The surface this nanobody covered lay across the strands of a nucleotidyltransferase domain-containing protein from an Actinomycetota bacterium, and spread onto the neighboring loops and helices. It mixed acidic side chains with leucines and aromatic rings, and the binder met it mainly through its CDR2 and CDR3 loops.

Target sequence: MKVGEQVKLKKRLFEILSKTYKSNNIFIFGSHAYGKPDVDSDYDIAIIVKKSSLPQYKRSRIGYSKLRGIGLPVELLVFTEDEIKRLKNVKTSLVSTILEKGLRLDR

Starting nanobody: QVQLQESGGGLVQAGGSLRLSCAASGHTSSINAMGWFRQAPGKEREFVGAIHFRYDLTSYADSVKDRFTISRDNAKNTVYLEMNNLKPEDTAVYYCAASRRRRYFPGEESEFDYWGQGTQVTVSS

Structure prediction before any mutation:
């Protein structure tokens, strides 16, 4: 994939997810942020929302639906701000790693 | 193929506790998550909770949140369901399930590829 195509796709991903979740706090983590991705590597995306009435296993469903046809293999995690607050100071937690080494998916 | 074997079911009084185990054998390297479903008589099978292996991420159905805990023993390919403050409505056959999907929070039956035979849990009043 050409660099310009990556930039366009990441921008499109941000536009869809920020609208869907009403949040600009969106990170890439995993191999595409601090590892060595291969051609089949998923884009691991974390989205931080203010609140959610859904259990964690249901929060990502609308995101996957809105991303249908985007052409990227994406895996979504959706955290609340309260969950982030509890876990950000737990060393080696996934949350602390995302906040330290993750790449913001800004426009 | 993957084989799943549940154990630890039984009869317990309301307010009591049980710990279920599920041991996975066979081609376990393909498994990314394991979880638990349950089915009460006359009802559809429902999600209880799951653990994803990449970051040990757990999630639970609202009906069991804060009463049930899922953990695993990486060395033994075994997942546990610790059930506390049991209620008569928790009476069901509990099924272990495993998923090859990379999705971090699986919860739909279609996302699970392998299933155990089930173990009965009965909570008396």
């Amino acid at each position: 994939m050409k660099v310009g195509e990556q930039v366009k796709l990441k921008k499109r991903l941000f536009e869809i997810l920020s609208k869907t979740y009403k949040s600009n706090n969106i990170f890439i983590f995993g191999s595409h942020a601090y590892g060595k991705p291969d051609v089949d590597s998923d884009y691991d995306i974390a989205i931080i929302v203010k609140k959610s009435s859904l259990p964690q296993y249901k929060r990502s469903r609308i995101g996957y639906s809105k991303l249908r046809g985007i052409g990227l293999p994406v895996e979504l995690l959706v955290f609340t701000e309260d969950e982030i607050k509890r876990l950000k100071n737990v060393k080696t937690s996934l949350v602390s790693t995302i906040l330290e080494k993750g790449l913001r998916l800004d426009r | 193929q993957v084989q799943l074997q549940e154990s630890g079911g039984g009869l317990v009084q309301a307010g009591g506790s049980l710990r279920l185990s599920c041991a996975a054998s066979g081609h376990t390297s393909s498994i990314n998550a394991m979880g638990w479903f349950r089915q009460a008589p006359g009802k559809e099978r429902e999600f209880v909770g799951a653990i994803h292996f990449r970051y040990d991420l757990t999630s639970y159905a609202d009906s069991v949140k804060d009463r049930f805990t899922i953990s695993r023993d990486n060395a033994k390919n075994t997942v546990y369901l610790e059930m506390n403050n049991l209620k008569p409505e928790d009476t069901a056959v509990y099924y272990c399930a495993a998923s090859r999907r990379r999705r971090y929070f699986p919860g739909e039956e279609s996302e699970f590829d392998y299933w155990g035979q089930g173990t009965q849990v009965t909570v008396s009043s």

Every structure and binding verdict here came from computation, with no experimental measurement behind it. Residues are numbered sequentially along each chain, without an antibody numbering scheme. Each trial mutated the best design so far, called the baseline, and was compared with it.

## Trial 1: Position 103

Tyrosine in place of Arg103, in the binder's CDR3, was judged far worse than the baseline for predicted binding. The arginine had rested against the target's Tyr64. The tyrosine hydrogen-bonded to that residue through backbone and touched the target's Pro73, but the binder's neighboring Tyr104 lost contact with Phe29 and its packing against Asp44. A salt bridge to the target's Arg61 also passed from the binder's Glu108 to Glu111. A rigid ring where a flexible, charged chain had been may have unsettled the loop.

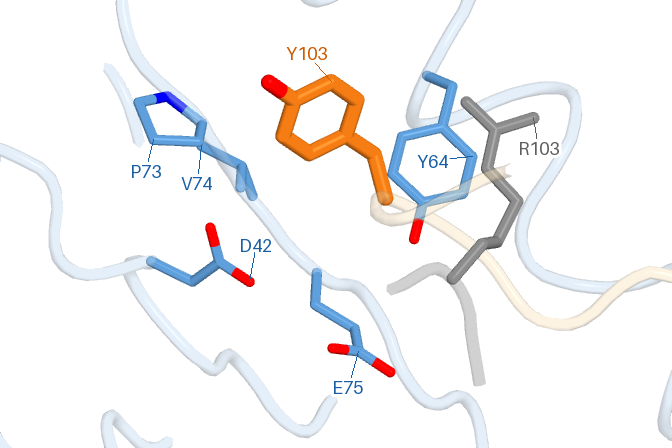
Tyrosine in place of Arg103 near the target's Tyr64, Pro73 and Glu75, with the old side chain gray, the new one orange and target residues blue. Only one of the repeated predictions is pictured each time, with dashes for its possible hydrogen bonds; the text counts only contacts that most of the models share.

## Trial 2: Positions 57, 102 and 108

With valine in place of Leu57, lysine in place of Arg102 and glutamine in place of Glu108, the binder performed far worse in prediction. No reliable bound arrangement emerged. Its Leu57 had lain against the target's Leu77 and Leu94, while Arg102 and Glu108 had formed salt bridges with the target's Asp42 and Arg61, respectively. Each swap looked conservative, but together they cut reach and removed a charge. The starting design stayed the baseline.

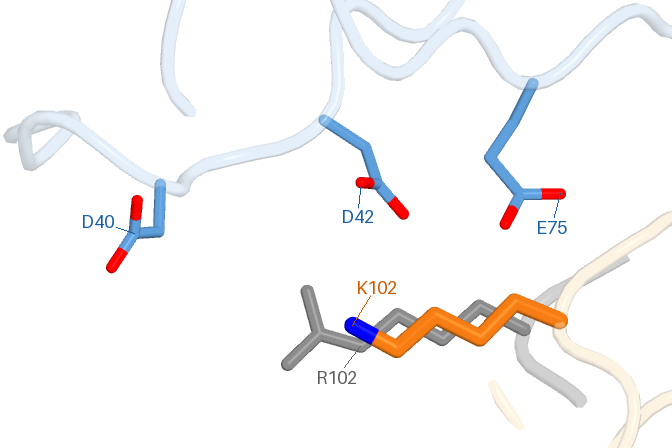
Lysine in place of Arg102, with the target's Asp40, Asp42 and Glu75.

## Trial 3: Positions 103 and 105

Histidine in place of Arg103, with glutamine in place of Phe105, was predicted to be highly detrimental to binding. The model could not place this variant with confidence. The binder's Phe105 had nestled among the target's Gln56, Tyr57 and Leu77, where a polar amide would plausibly be a poor substitute for a ring. Histidine also gave up arginine's length and dependable charge, so either mutation could have been responsible.

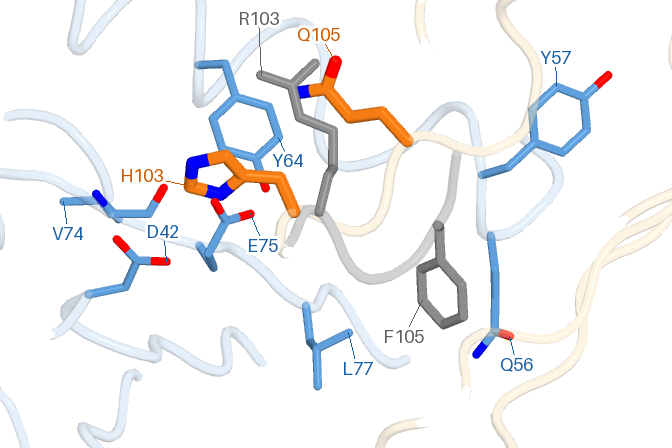
Glutamine in place of Phe105 and histidine in place of Arg103, laid onto the earlier design's pose near the target's Gln56, Tyr57, Tyr64 and Leu77.

## Trial 4: Positions 59, 103 and 104

The bottom line on asparagine in place of Ser59, lysine in place of Arg103 and arginine in place of Tyr104 was much poorer predicted binding. Again, the pose was uncertain. The binder's Ser59 had only grazed the target, whereas Tyr104 had touched the target's Phe29, Asp44, Glu75 and Leu77 and hydrogen-bonded to Asp44. Losing that ring was the obvious suspect, although the trial did not isolate it.

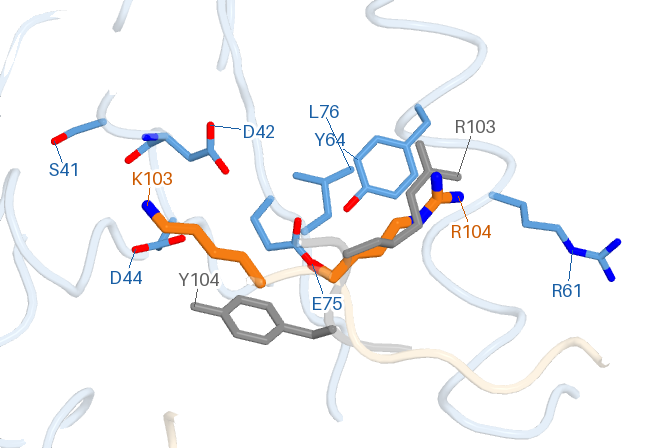
Arginine in place of Tyr104 and lysine in place of Arg103, with target residues including Asp44, Tyr64 and Glu75.

## Trial 5: Positions 102 and 105

Given methionine in place of Arg102 and leucine in place of Phe105, the complex was expected to form less readily. The neutral methionine gave up the salt bridge to the target's Asp42 and leaned on Glu75 instead. Leucine kept the phenylalanine's target partners, Gln56, Tyr57 and Leu77. The lost charge pair was the clearest change, but the smaller side chain at 105 may also have mattered.

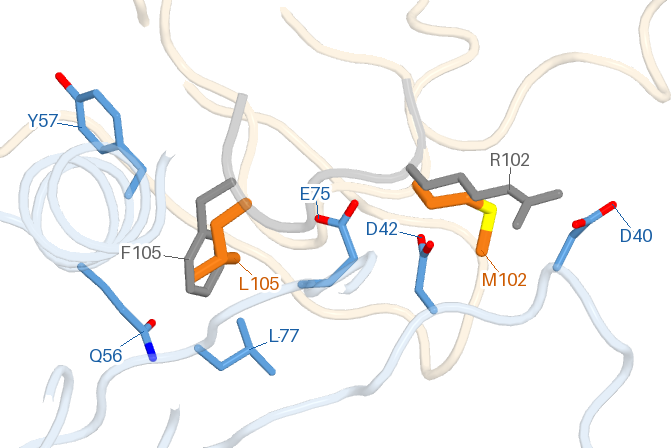
Leucine in place of Phe105 and methionine in place of Arg102, near the target's Asp42, Tyr57, Glu75 and Leu77.

## Trial 6: Position 57

Serine in place of Leu57, in CDR2, was rated worse than the baseline for modelled binding. Where leucine had covered the target's Leu77 and Leu94, serine merely brushed Leu94. The binder's Arg103 and Tyr104 picked up contacts, but its Arg54 lost a salt bridge to the target's Asp44. A small polar side chain probably left this greasy patch poorly covered.

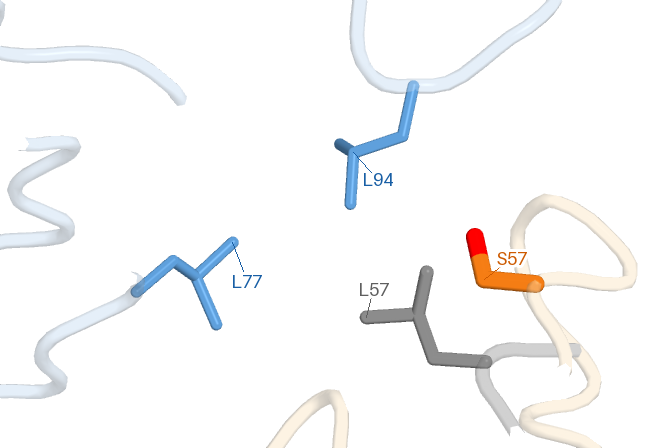
Serine in place of Leu57, beside the target's Leu77 and Leu94.

## Trial 7: Positions 52 and 107

With glutamine in place of His52 and arginine in place of Gly107, the binder performed better in prediction. Position 52 had no steady contact before or after. Glycine had only skimmed the target's Tyr57 and Arg61, whereas arginine lay against Tyr57 and hydrogen-bonded to it, making it the likelier contributor.

Elsewhere, the binder's Tyr55 gained a hydrogen bond to the target's Asp44. Its Tyr104 traded packing against Phe29 and Asp44 for Leu76, and its Leu57 left Leu94. Both mutations entered the baseline.

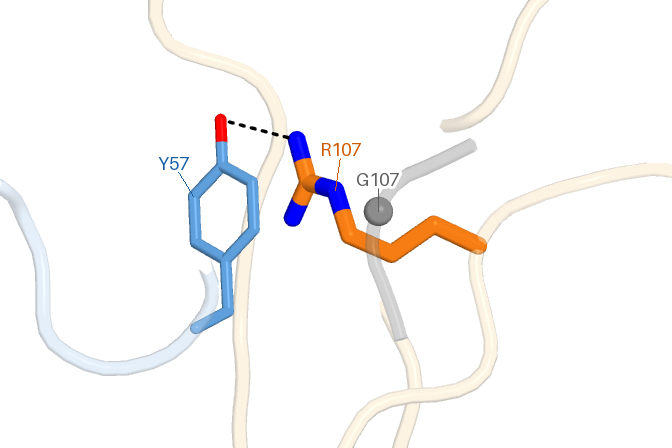
Arginine in place of Gly107, beside the target's Tyr57.

## Trial 8: Positions 55 and 105

Isoleucine in place of Tyr55, with tyrosine in place of Phe105, looked strongly detrimental to predicted binding. The binder's Tyr55 had spanned the target's Phe29, Asp44 and Leu94, but isoleucine made only glancing contact with Leu77 and Leu94. Tyr105 added a hydrogen bond to the target's Gln56, while the binder's Arg107 lost its bond to Tyr57. New polar contacts, including some from the binder's Arg54 and Arg102, apparently could not cover the losses.

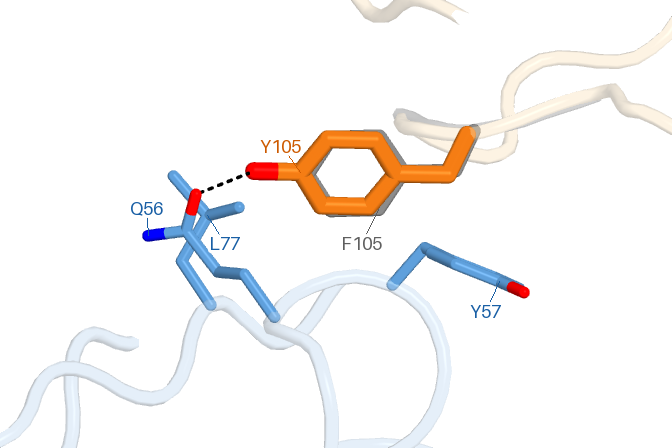
Tyrosine in place of Phe105, among the target's Gln56, Tyr57 and Leu77.

## Trial 9: Position 54

For tyrosine in place of Arg54, the verdict was much poorer predicted binding. The arginine in this CDR2 position had formed a salt bridge with the target's Asp44, which a neutral ring cannot do. No trustworthy pose was found, but this lone mutation suggested that the acidic site preferred a positive partner, had little room for a ring, or both.

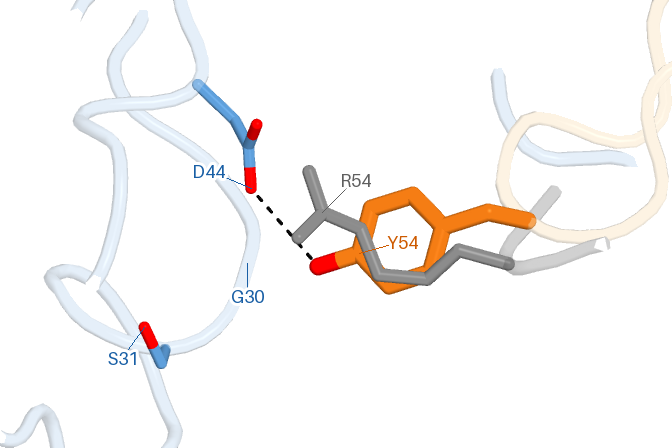
Tyrosine in place of Arg54, near the target's Gly30, Ser31 and Asp44.

## Trial 10: Position 55

With phenylalanine in place of Tyr55, the complex was expected to form more readily. Removing the hydroxyl ended the hydrogen bond to the target's Asp44, yet the ring still sat against Phe29, Asp44 and Leu94. The contacts alone did not explain the gain. A partly buried hydroxyl can cost more in lost contact with water than its bond repays, which may have applied here. Phe55 was carried forward.

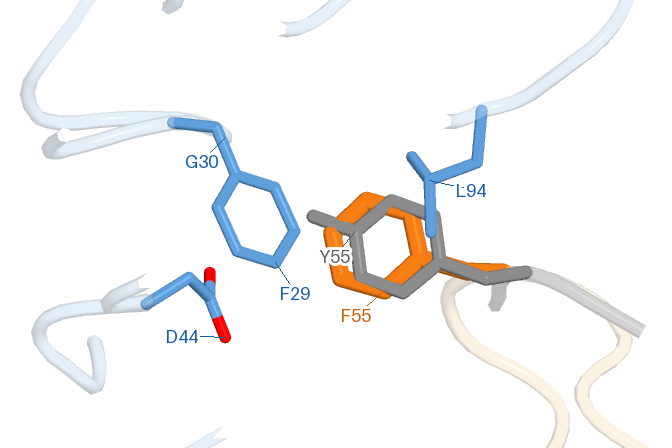
Phenylalanine in place of Tyr55, with the target's Phe29, Gly30, Asp44 and Leu94.

## Trial 11: Positions 53, 54 and 106

Leucine in place of Phe53, lysine in place of Arg54 and valine in place of Pro106 were together judged better for predicted binding. Positions 53 and 106 made no lasting target contact in either design. Arg54 had by then bridged the target's Asp42 and Asp44, and lysine kept only Asp44. Meanwhile, the binder's Arg102 gained a hydrogen bond to the backbone of the target's Asp40, and Tyr104 returned to Phe29. The loops may have settled more comfortably, though no mutation could be credited alone. All three joined the baseline.

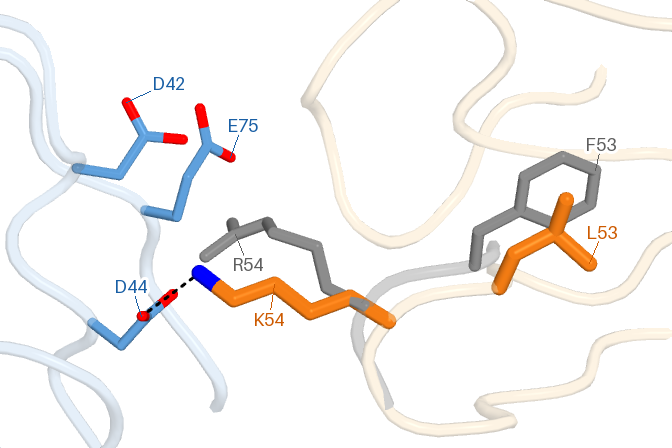
Lysine in place of Arg54 and leucine in place of Phe53, near the target's Asp42, Asp44 and Glu75.

## Trial 12: Positions 105 and 107

Carrying valine in place of Phe105 and tyrosine in place of Arg107, the binder performed far below the baseline in prediction. Valine still touched the target's Tyr57 but no longer reached Gln56 or Leu77. Tyr107 rested on the target's Tyr57 and Lys58 without arginine's hydrogen bond. Although the binder's Phe47 and Ser59 also gained contact with Tyr57, more packing around that ring seemingly did not replace what was lost.

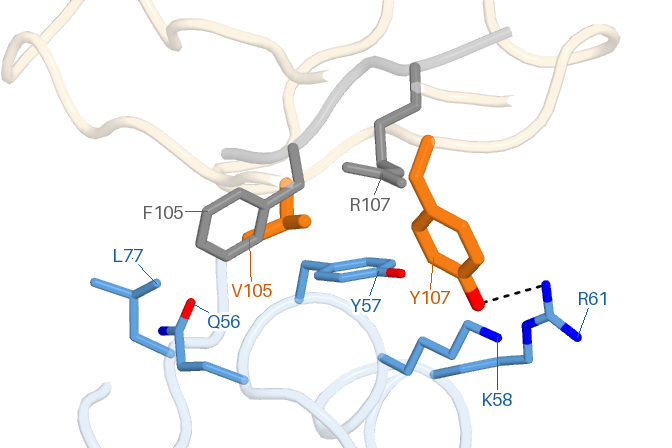
Valine in place of Phe105 and tyrosine in place of Arg107, near the target's Gln56, Tyr57, Lys58 and Leu77.

## Trial 13: Positions 55 and 104

Tryptophan in place of Phe55, with threonine in place of Tyr104, was predicted to be detrimental to binding. Tryptophan kept the old contacts, reached the target's Gly30 and hydrogen-bonded to Asp44. Threonine bonded to the target's Tyr64 and the backbone of Leu76, but surrendered tyrosine's contacts with Phe29, Leu77 and Asp44. The binder's Arg103 also lost the salt bridge it had acquired with the target's Glu75, and its Arg107 sat near the like-charged Arg61. Those costs probably outweighed the new bonds.

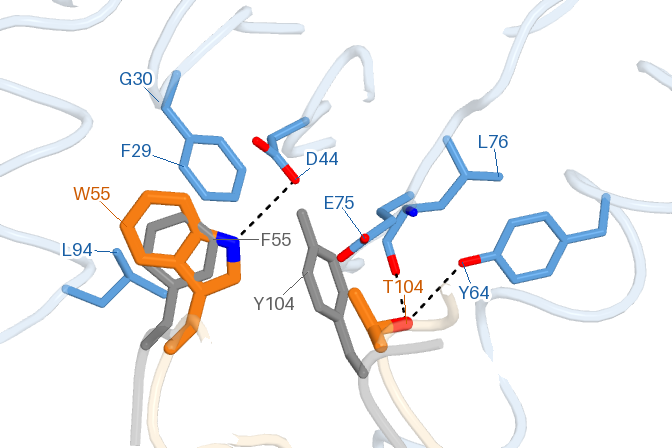
Threonine in place of Tyr104 and tryptophan in place of Phe55, with target residues including Phe29, Asp44, Tyr64 and Leu76.

## Trial 14: Positions 55, 102 and 103

Tryptophan in place of Phe55, lysine in place of Arg102 and methionine in place of Arg103 came down to far poorer predicted binding. Tryptophan again reached the target's Gly30, this time without bonding to Asp44. Arg102 had held the target's Asp40 backbone and Asp42, and Arg103 its Tyr64 and Glu75. Their replacements made only faint contact. Lysine kept the charge but not the salt bridge, hinting that arginine's reach and broad tip mattered at 102.

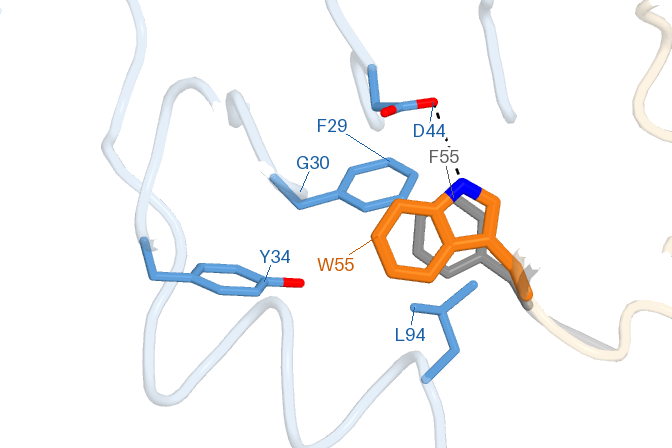
Tryptophan in place of Phe55, near the target's Phe29, Gly30, Asp44 and Leu94.

## Trial 15: Position 107

With valine in place of Arg107, the complex was expected to form much less readily. Valine stayed against the target's Tyr57 but could not hydrogen-bond to it, and no other contact changes appeared. This isolated the arginine's importance and suggested that touching the ring was not enough without its long, charged, bond-donating side chain.

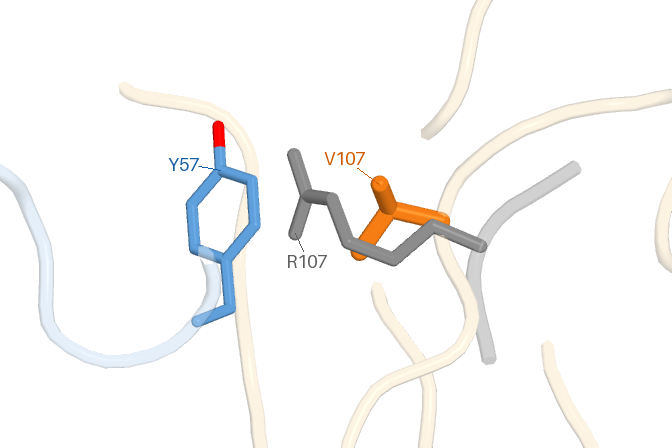
Valine in place of Arg107, beside the target's Tyr57.

## Trial 16: Positions 55 and 103

Serine in place of Phe55, with tyrosine in place of Arg103, was judged far worse for computed binding. The variant could not be positioned reliably. Serine removed the ring that had covered the target's Phe29 and Leu94, and tyrosine removed the charge paired with Glu75. Tyr103 had already fared badly alone, so the serine's share was unclear.

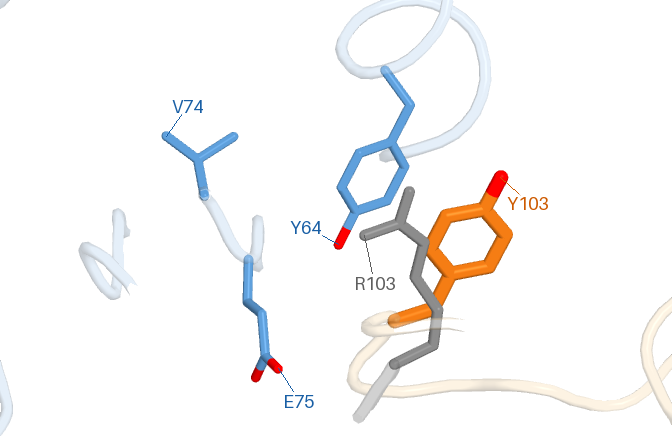
Tyrosine in place of Arg103, near the target's Tyr64, Val74 and Glu75.

## Trial 17: Positions 105 and 107

With tyrosine in place of Phe105 and leucine in place of Arg107, the binder performed far worse in prediction. Tyr105 kept its neighbors and again hydrogen-bonded to the target's Gln56. Leucine, like valine, touched the target's Tyr57 without bonding to it, and the binder's Tyr104 slipped off Phe29. Losing the arginine was a plausible cause, though Tyr105 was never tested alone.

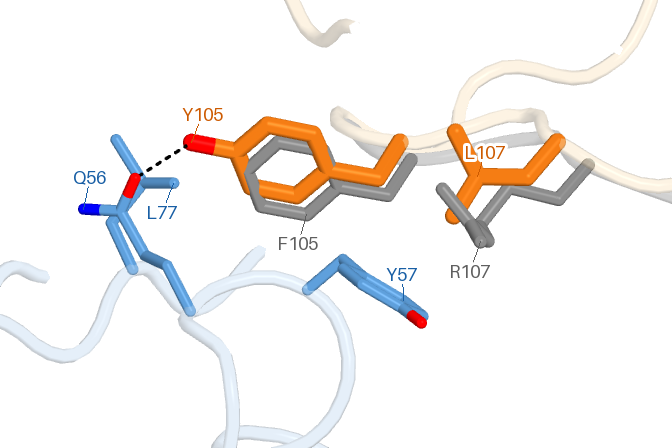
Tyrosine in place of Phe105 and leucine in place of Arg107, near the target's Gln56, Tyr57 and Leu77.

## What this target wants

The best design was the one from trial 11, carrying Gln52, Leu53, Lys54, Phe55, Val106 and Arg107. It was predicted to bind far better than the starting nanobody, with a confidently modelled interface.

Final nanobody: QVQLQESGGGLVQAGGSLRLSCAASGHTSSINAMGWFRQAPGKEREFVGAIQLKFDLTSYADSVKDRFTISRDNAKNTVYLEMNNLKPEDTAVYYCAASRRRRYFVREESEFDYWGQGTQVTVSS

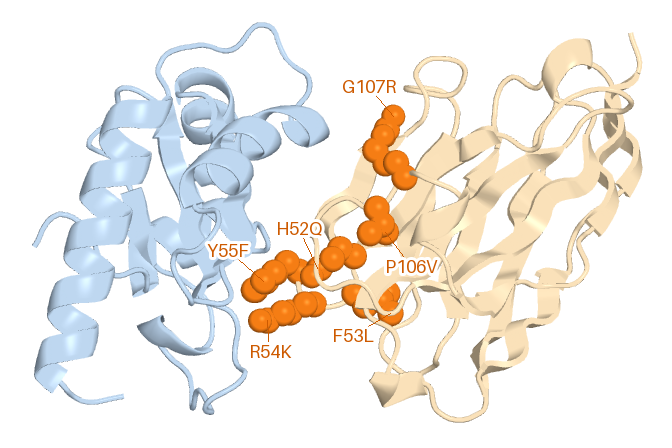
The whole final complex, with the target pale blue, the binder pale orange and side chains that differ from the start as orange spheres.

The predictions favored positive side chains facing the target's acids: binder Lys54 at Asp44, Arg102 at Asp42 and the Asp40 backbone, and Arg103 at Glu75, alongside Tyr64. They also favored arginine at 107, both lying against the target's Tyr57 and hydrogen-bonding to it.

Among these charges, they favored rings and hydrophobic bulk. The binder's Phe55 covered the target's Phe29 and Leu94, and its Leu57 covered Leu77. Its Tyr104 spanned the target's Phe29 and the strand from Glu75 to Leu77 while bonding to Asp44, and its Phe105 sat among Gln56, Tyr57 and Leu77. The evidence for 102, 104 and 105 came only from combined mutations.

The predictions argued against tyrosine at binder positions 54 and 103, serine at 57 and valine at 107, and more tentatively against shrinking the rings at 55, 104 and 105. Extra hydrogen bonds were no guarantee of better predicted binding, especially when they came at the expense of packing or a salt bridge.